# Fitting a nanobody to a DUF1801 domain

The target is a DUF1801 domain-containing protein from the Terrabacteria group, and the binder is a 119-residue nanobody.

Target sequence: MAGGKPAVTPEHILTGHTPEIVDLANQLRGLVRAAAAELAETAYPVWHAIGYRHPAAGYVCGIFPYADHLKVYFEHGRFLPDPAGVLEGDGQQTRYVRIQDEDELAAKAPALADLVTAGIGFKN

Starting design: QVQLVESGGGLVQAGGSLRLSCAASGSISSFLGAGWYRQAPGKQRELVATIDNKGSTIYADSVKGRFTISRDNAKNTVYLQMNSLKPEDTAVYYCRHILLLGTDLSLYWGQGTQVTVSS

Modelled complex:
């Protein structure tokens, strides 16, 4: 049997969340990977998040589950085009998209896919 | 599996009209959204128009009032009516569908169709 401690997984991040939040998180994971297959998915237990890193561009975005919603944070969100007006927040450079249910995911999915692509193309 | 079939591109004189179509076929549980994007030589791909599952639309400023996106729910087909075409509308136009296939959320891109607007 392989030695060592188990790696933290996206499923571990989602432990304790409602089935509804788990389902939304997994749909968002699918959306991010469909938008950019080259992104590496990593669980970040300190942030309680599932993060996405591009081999050339670095950290791009992350899925943060909460009790009754999720936020998708974009590392350089302040500088990304947002014609749909879905980005929120007032951080120095990060912005997020709030997702509470399947209707909101459906409405924002096109914008989220565009933000992932723009985030990969952003040069610091 | 989903297949996108694009049609309607071609060569047109300035001031003319074209109608692009993009039909999604295959086993589709739910439509989430679709859009048209374009890429001119030497430029990045840009948003032209989107439509969501409730019919709400968004347009790039450069095409407002000239282009109309619409959807036929029964046929899983999205259209782009392009009126008052200008040479700067010359580009490869791509459709994108965002769909649920069972429980899987997936994005599908068309192969692109050339639109050329001569002056």
């Amino acid at each position: 049997m392989a030695g060592g401690k188990p790696a933290v997984t996206p499923e571990h991040i989602l432990t304790g969340h409602t089935p509804e939040i788990v389902d939304l998180a997994n749909q968002l994971r699918g959306l991010v990977r469909a938008a950019a297959a080259e992104l590496a998915e990593t669980a970040y237990p300190v942030w309680h998040a599932i993060g996405y890193r591009h081999p050339a561009a670095g950290y791009v975005c992350g899925i943060f589950p909460y009790a009754d919603h999720l936020k998708v944070y974009f590392e350089h969100g302040r500088f990304l085009p947002d014609p749909a007006g879905v980005l929120e927040g007032d951080g120095q450079q990060t912005r997020y998209v709030r997702i509470q249910d399947e209707d909101e995911l459906a409405a924002k999915a096109p914008a989220l896919a565009d933000l992932v692509t723009a985030g990969i193309g952003f040069k610091n | 599996q989903v297949q996108l079939v694009e049609s309607g591109g071609g060569l047109v004189q300035a001031g003319g009209s074209l109608r692009l179509s993009c039909a999604a076929s295959g086993s589709i549980s739910s439509f989430l959204g679709a859009g048209w994007y374009r890429q001119a030589p030497g430029k990045q791909r840009e948003l032209v128009a989107t439509i969501d599952n409730k019919g709400s639309t968004i347009y790039a400023d450069s095409v407002k009032g000239r282009f109309t996106i619409s959807r036929d729910n029964a046929k899983n087909t999205v259209y782009l009516q392009m009126n008052s075409l200008k040479p700067e509308d010359t580009a490869v136009y791509y459709c994108r569908h965002i769909l649920l296939l069972g429980t899987d959320l997936s994005l599908y891109w068309g192969q692109g169709t050339q639109v050329t607007v001569s002056s």

The starting design sits on a mostly helical, alanine-rich surface. From CDR3, I98 rests on target A109 and P110, L105 on target L31, and L107 on target A34 and A35. L32 in CDR1 meets target A106, and I58 in CDR2 meets target A84. Framework Y37 hydrogen-bonds to target D114, while R96 in CDR3 forms a salt bridge with that aspartate and a hydrogen bond to the backbone of target P110.

Numbering is sequential along each chain rather than by an antibody scheme, and all edits are in the binder. The structures and binding effects described here are all predicted, and none is measured.

## 1. I58M/T103H

With I58M/T103H, predicted binding is weaker than at the start. The variant has no reliable pose, so its contacts are unknown. Methionine may sit less well on target A84, but histidine also replaces a threonine that grazes target Q27.

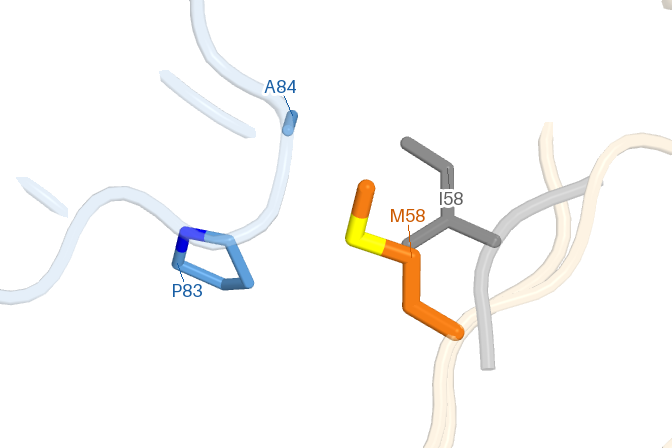
I58M near target P83 and A84, with the old side chain gray, the new one orange and target residues blue. Dashes in these pictures mark polar contacts in a single prediction; the text counts only contacts that most of the models share.

## 2. I98F/L105M

Predicted affinity falls sharply with I98F/L105M. Both edits alter CDR3's hydrophobic contacts, on target A109, P110 and L31, and no convincing complex emerges. The phenyl ring may be too bulky here.

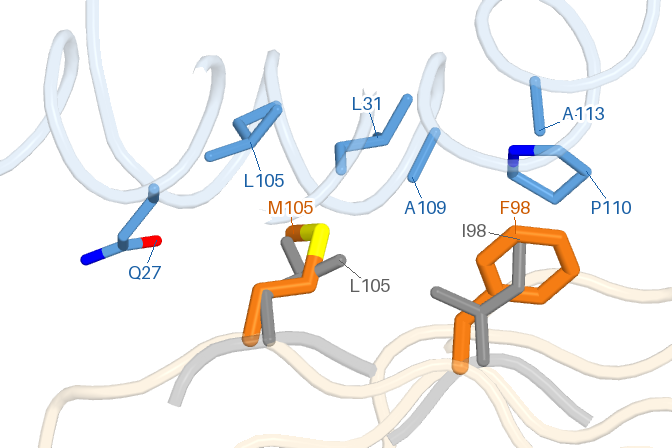
I98F/L105M among target L31, A109 and P110.

## 3. K54D/D104T

K54D/D104T is expected to hurt badly. Binder K54 lightly touches target D103, while binder D104 has no steady partner. The new pose is uncertain, but repulsion between aspartates is plausible.

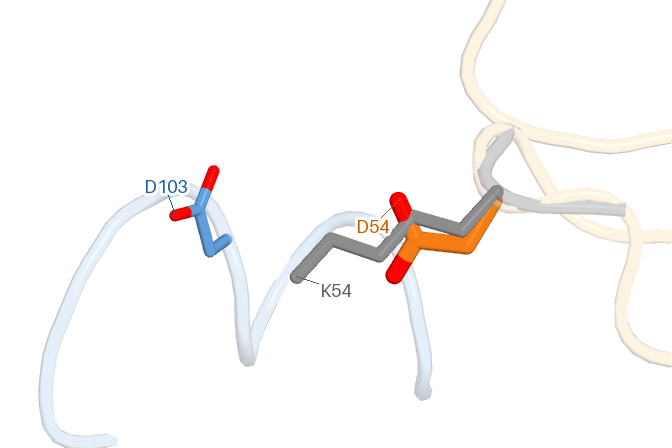
K54D beside target D103, overlaid on the earlier pose.

## 4. R96W/L107I

R96W/L107I makes predicted binding much weaker, with no dependable placement. Tryptophan cannot reproduce the salt bridge to target D114, and isoleucine reshapes the side chain covering target A34 and A35. Either could contribute.

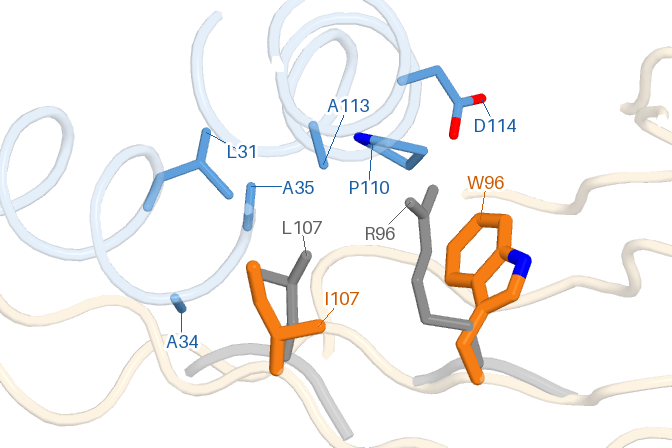
R96W/L107I on the earlier pose, near target A34, A35, P110 and D114.

## 5. N53M/T103L

Predicted affinity falls with N53M/T103L. The original polar residues only brush target A106 and Q27, respectively. Without a trustworthy pose for their hydrophobic replacements, contacts do not explain the loss.

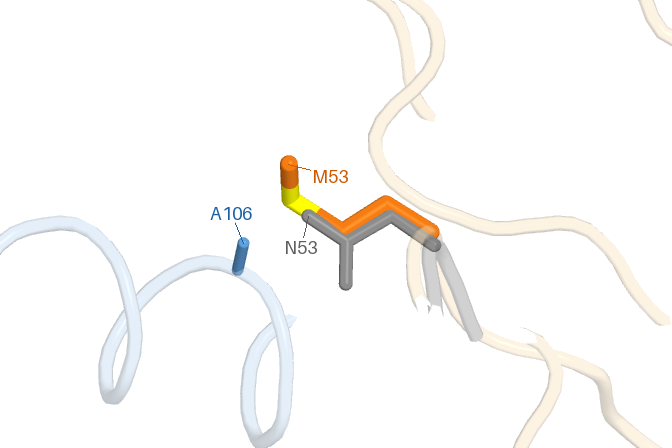
N53M next to target A106.

## 6. R96K/I98G

For R96K/I98G, predicted binding is far weaker and the pose unresolved. Lysine keeps the charge facing target D114 but lacks arginine's hydrogen-bonding geometry. Glycine removes the side chain covering target A109 and P110, which is probably costly.

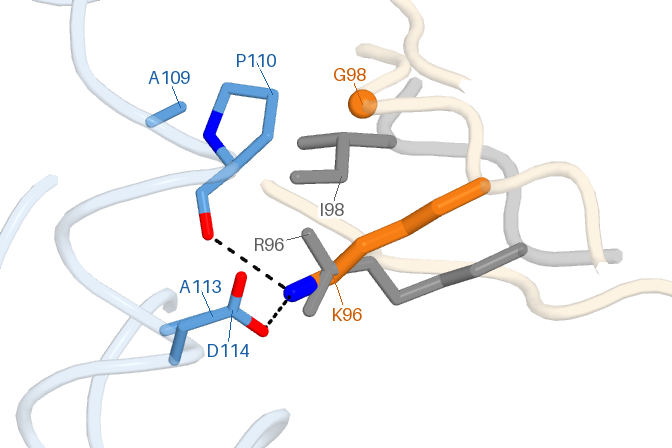
R96K/I98G facing target A109, P110 and D114.

## 7. T103D/L107G

A large fall in predicted affinity follows T103D/L107G. Aspartate adds charge near target Q27, and glycine removes the leucine lying on target A34 and A35. Lost hydrophobic cover is a likely cause, though the variant cannot be placed reliably.

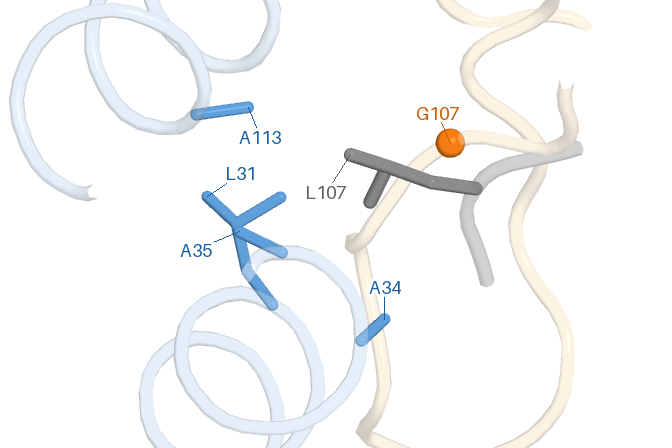
L107G near target A34 and A35, superimposed on the earlier pose.

## 8. A34P/K54D

A34P/K54D is expected to hurt greatly, leaving the starting design as the best so far. Binder A34 has no stable target contact, but proline could distort its strand, and aspartate again risks repelling target D103. No clear pose separates these explanations.

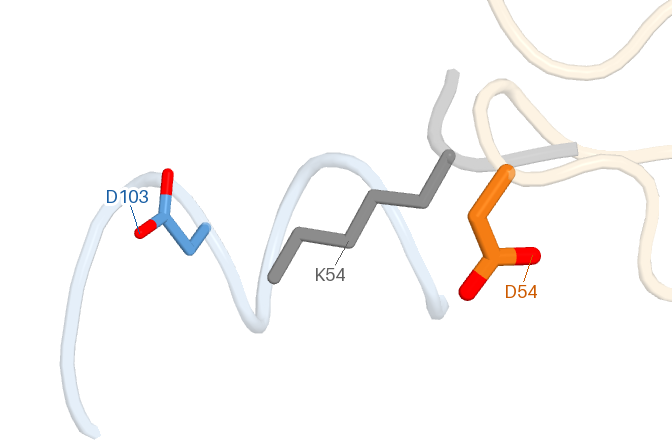
K54D alongside target D103.

## 9. S30R/D52T

Predicted affinity rises sharply with S30R/D52T, and both edits carry forward. In CDR1, R30 forms a salt bridge with target E102, where serine had no steady contact. In CDR2, D52 only grazed target A107, whereas T52 hydrogen-bonds to target D103 and nestles against it, A106 and A107. Both edits plausibly suit this acidic patch, one adding positive charge and the other removing negative charge.

The pose also shifts. Binder Y37 and L47 settle onto target P110, with Y37 taking over the backbone hydrogen bond from binder R96. Binder L32 and I58 lose their packing on target A106 and A84.

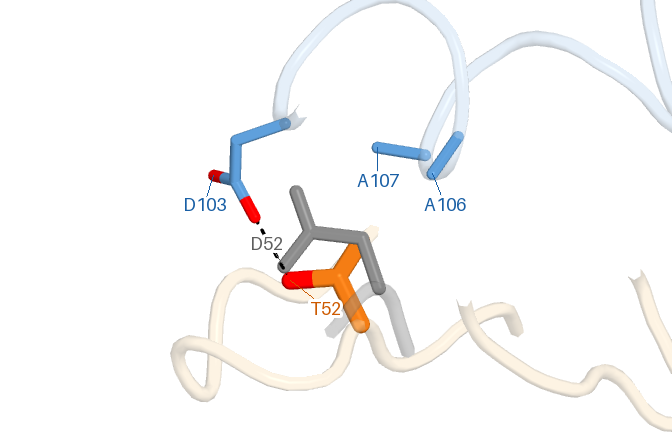
D52T with target D103, A106 and A107, the old binder overlaid on the new pose.

## 10. S56R/I58Q

Against the new best design, S56R/I58Q gives much weaker predicted binding. Arginine touches target D103 but loses serine's hydrogen bond to it, and glutamine gives up isoleucine's contacts with target A107 and K108. Binder Y37 also loses its hydrogen bonds, suggesting disruption beyond CDR2.

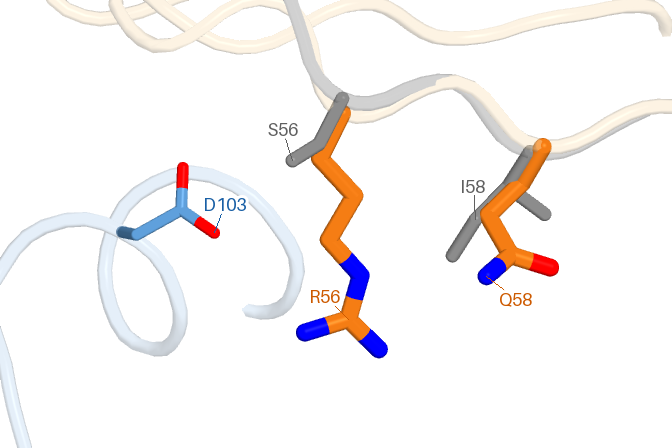
S56R/I58Q with target D103, the old binder overlaid on the new pose.

## 11. T52Q/L105R

T52Q/L105R sends predicted affinity steeply down and leaves the pose uncertain. Glutamine may be too long for threonine's place beside target D103. Arginine brings charge to where binder L105 meets the target's own L105, a nonpolar contact.

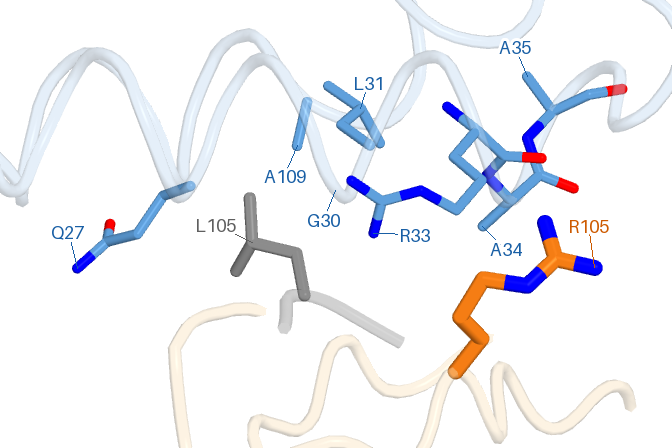
L105R on the earlier pose, near target Q27, L31 and A34.

## 12. L32W/L100G

Predicted binding is weaker with L32W/L100G. Tryptophan turns a marginal contact into packing on target Q27, L105 and A109, plus a hydrogen bond to Q27. However, glycine abandons binder L100's contact with target Q27, and binder L47 leaves target P110. These losses, or a floppier CDR3, may outweigh the gains.

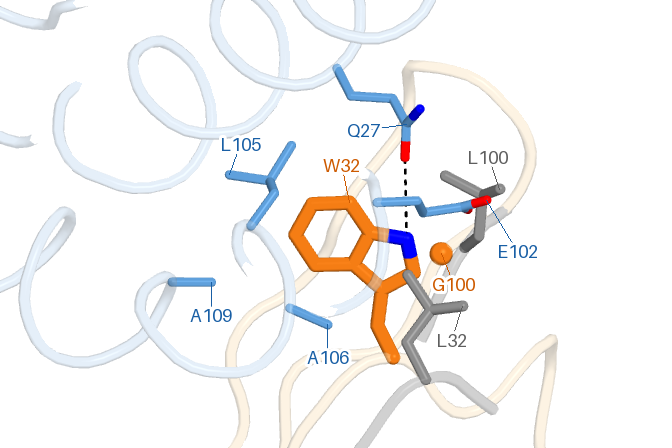
L32W/L100G around target Q27, L105 and A109.

## 13. K54R/L105I

K54R/L105I leaves predicted affinity about level and is not kept. Arginine lies against target D103 as lysine does, while isoleucine retains target L105 and adds Q27. Preserving charge and hydrophobicity probably explains the tolerance.

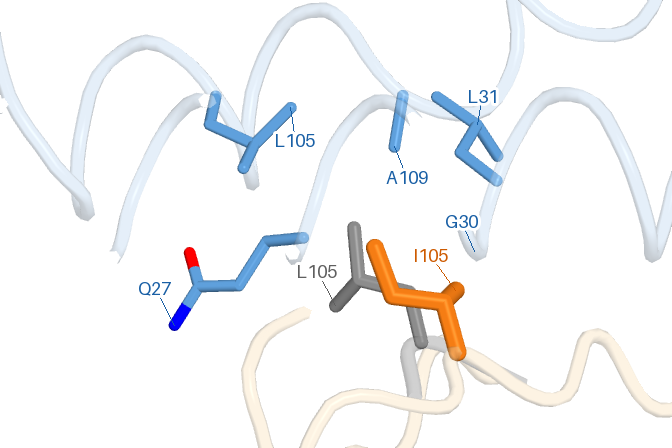
Binder L105I near target Q27, L31 and L105.

## 14. T103H/D104L

Predicted binding hardly changes with T103H/D104L, so neither edit is adopted. Both original residues only skim the target. H103 gains a backbone hydrogen bond with target Q27, and position 104 trades a glancing contact with target R33 for one with Q27. This part of CDR3 seems to contribute little.

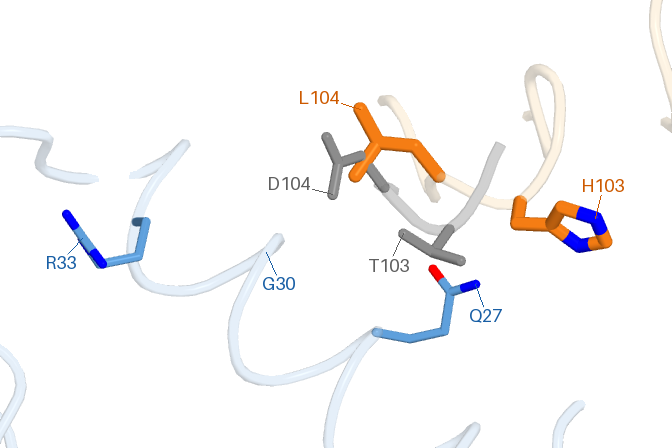
T103H/D104L beside target Q27, G30 and R33.

## 15. R30Q/L32F

R30Q/L32F is expected to help, and the variant becomes the best design so far. Glutamine gives up the salt bridge to target E102, but F32 lies across target E102, L105 and A106, a patch that leucine scarcely reached. Binder I98 regains target A109, and binder L107 regains target A34 and A35, while binder L100 and L105 release target Q27 and L105. Better overall packing may compensate for the lost charge pair.

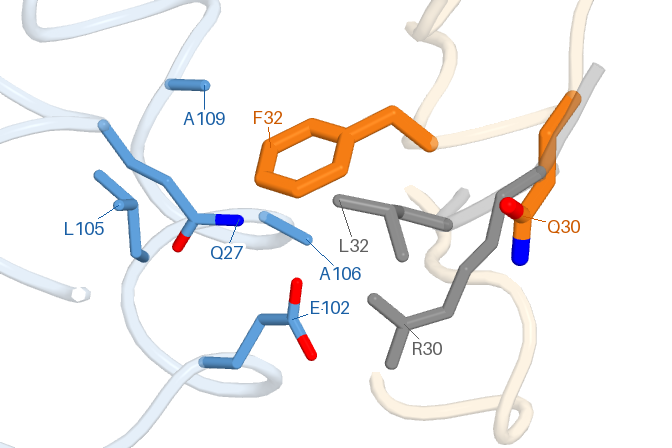
R30Q/L32F with target E102, L105 and A106.

## 16. I58F/I98V

With I58F/I98V, predicted affinity falls a long way. F58 contacts target A84 instead of A107 and K108, while V98 still covers target A109 and P110. Binder L47 loses target P110 and A111, and binder T50 loses its hydrogen bond to the backbone of target A107. The larger ring may push these neighbours away.

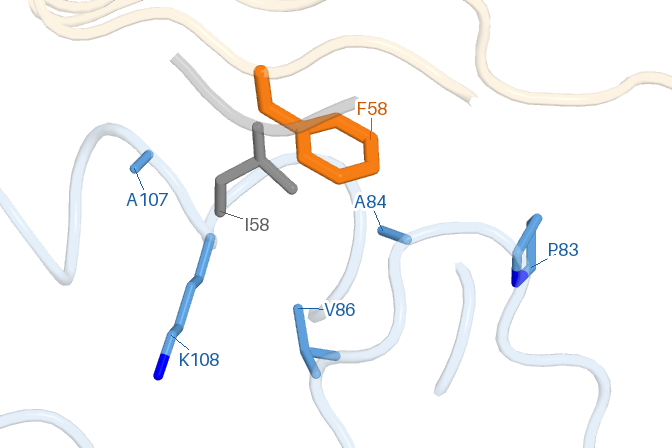
I58F among target A84, A107 and K108.

## 17. Y59K/L107Y

Predicted binding is far weaker for Y59K/L107Y. Position 59 remains marginal near target A84, but tyrosine fails to reproduce leucine's packing on target A34 and A35. Binder R96 also loses its salt bridge to target D114, so the ring may unsettle CDR3.

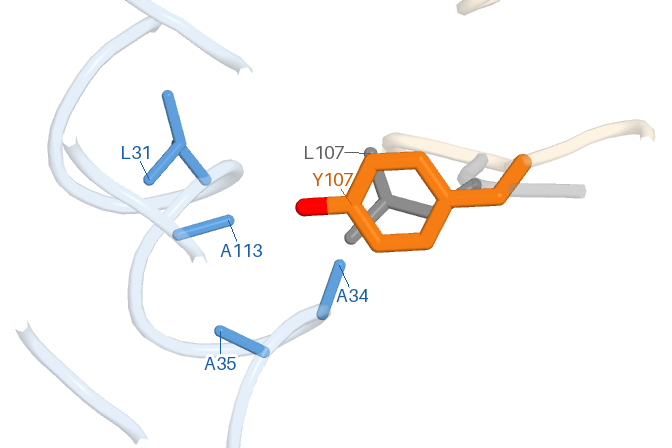
L107Y near target A34, A35 and A113.

## 18. F32K/A34F

F32K/A34F is expected to hurt severely. Lysine gains a salt bridge with target E102 but loses target L105 and A106, and F34 lacks even alanine's faint contact with target P110. The pose shifts, breaking the bridge between binder R96 and target D114. The new charge pair apparently cannot offset these losses.

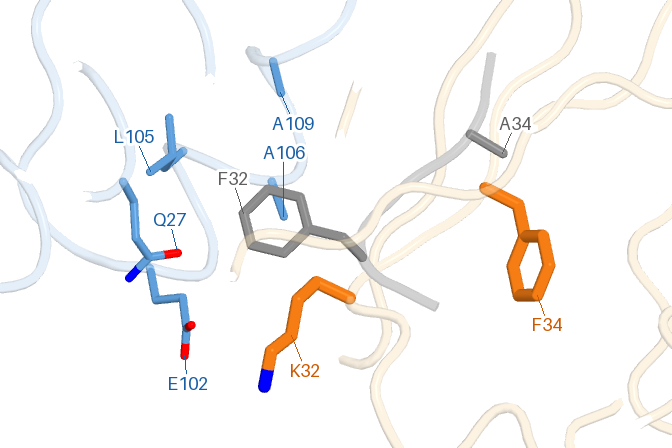
F32K/A34F with target E102, L105 and A106.

## The final design

The best design overall is variant 15, which carries S30Q/L32F/D52T relative to the start. Its predicted binding is much stronger than the starting design's, and its interface is modelled with confidence.

Final sequence: QVQLVESGGGLVQAGGSLRLSCAASGSISQFFGAGWYRQAPGKQRELVATITNKGSTIYADSVKGRFTISRDNAKNTVYLQMNSLKPEDTAVYYCRHILLLGTDLSLYWGQGTQVTVSS

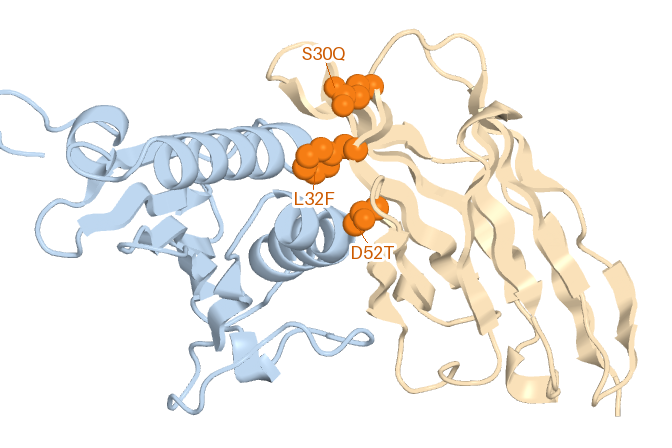
The final complex, with the target pale blue, the binder pale orange and side chains changed from the start as orange spheres.

## What this target wants

The predictions favor hydrophobic side chains fitted to the target's helices. An aromatic F32 covers target L105 and A106. Branched aliphatic residues supply much of the rest: L47 on target P110 and A111, I58 on target A107 and K108, I98 on target A109 and P110, L105 on target L31, and L107 on target A34 and A35.

They also favor hydroxyl groups and positive charge around the target's aspartates. Binder Y37 and R96 engage target D114, while binder T52, K54 and S56 surround target D103. Nearby, binder T50 hydrogen-bonds to the backbone of target A107.

The predictions argue against acidic residues facing target D103, glycine or aromatic rings at binder positions 98 and 107, and replacing binder R96 or I58. Because every variant pairs two edits, these preferences for single positions remain inferences. An added hydrogen bond or salt bridge does not guarantee stronger predicted binding, so judge it together with the packing around it.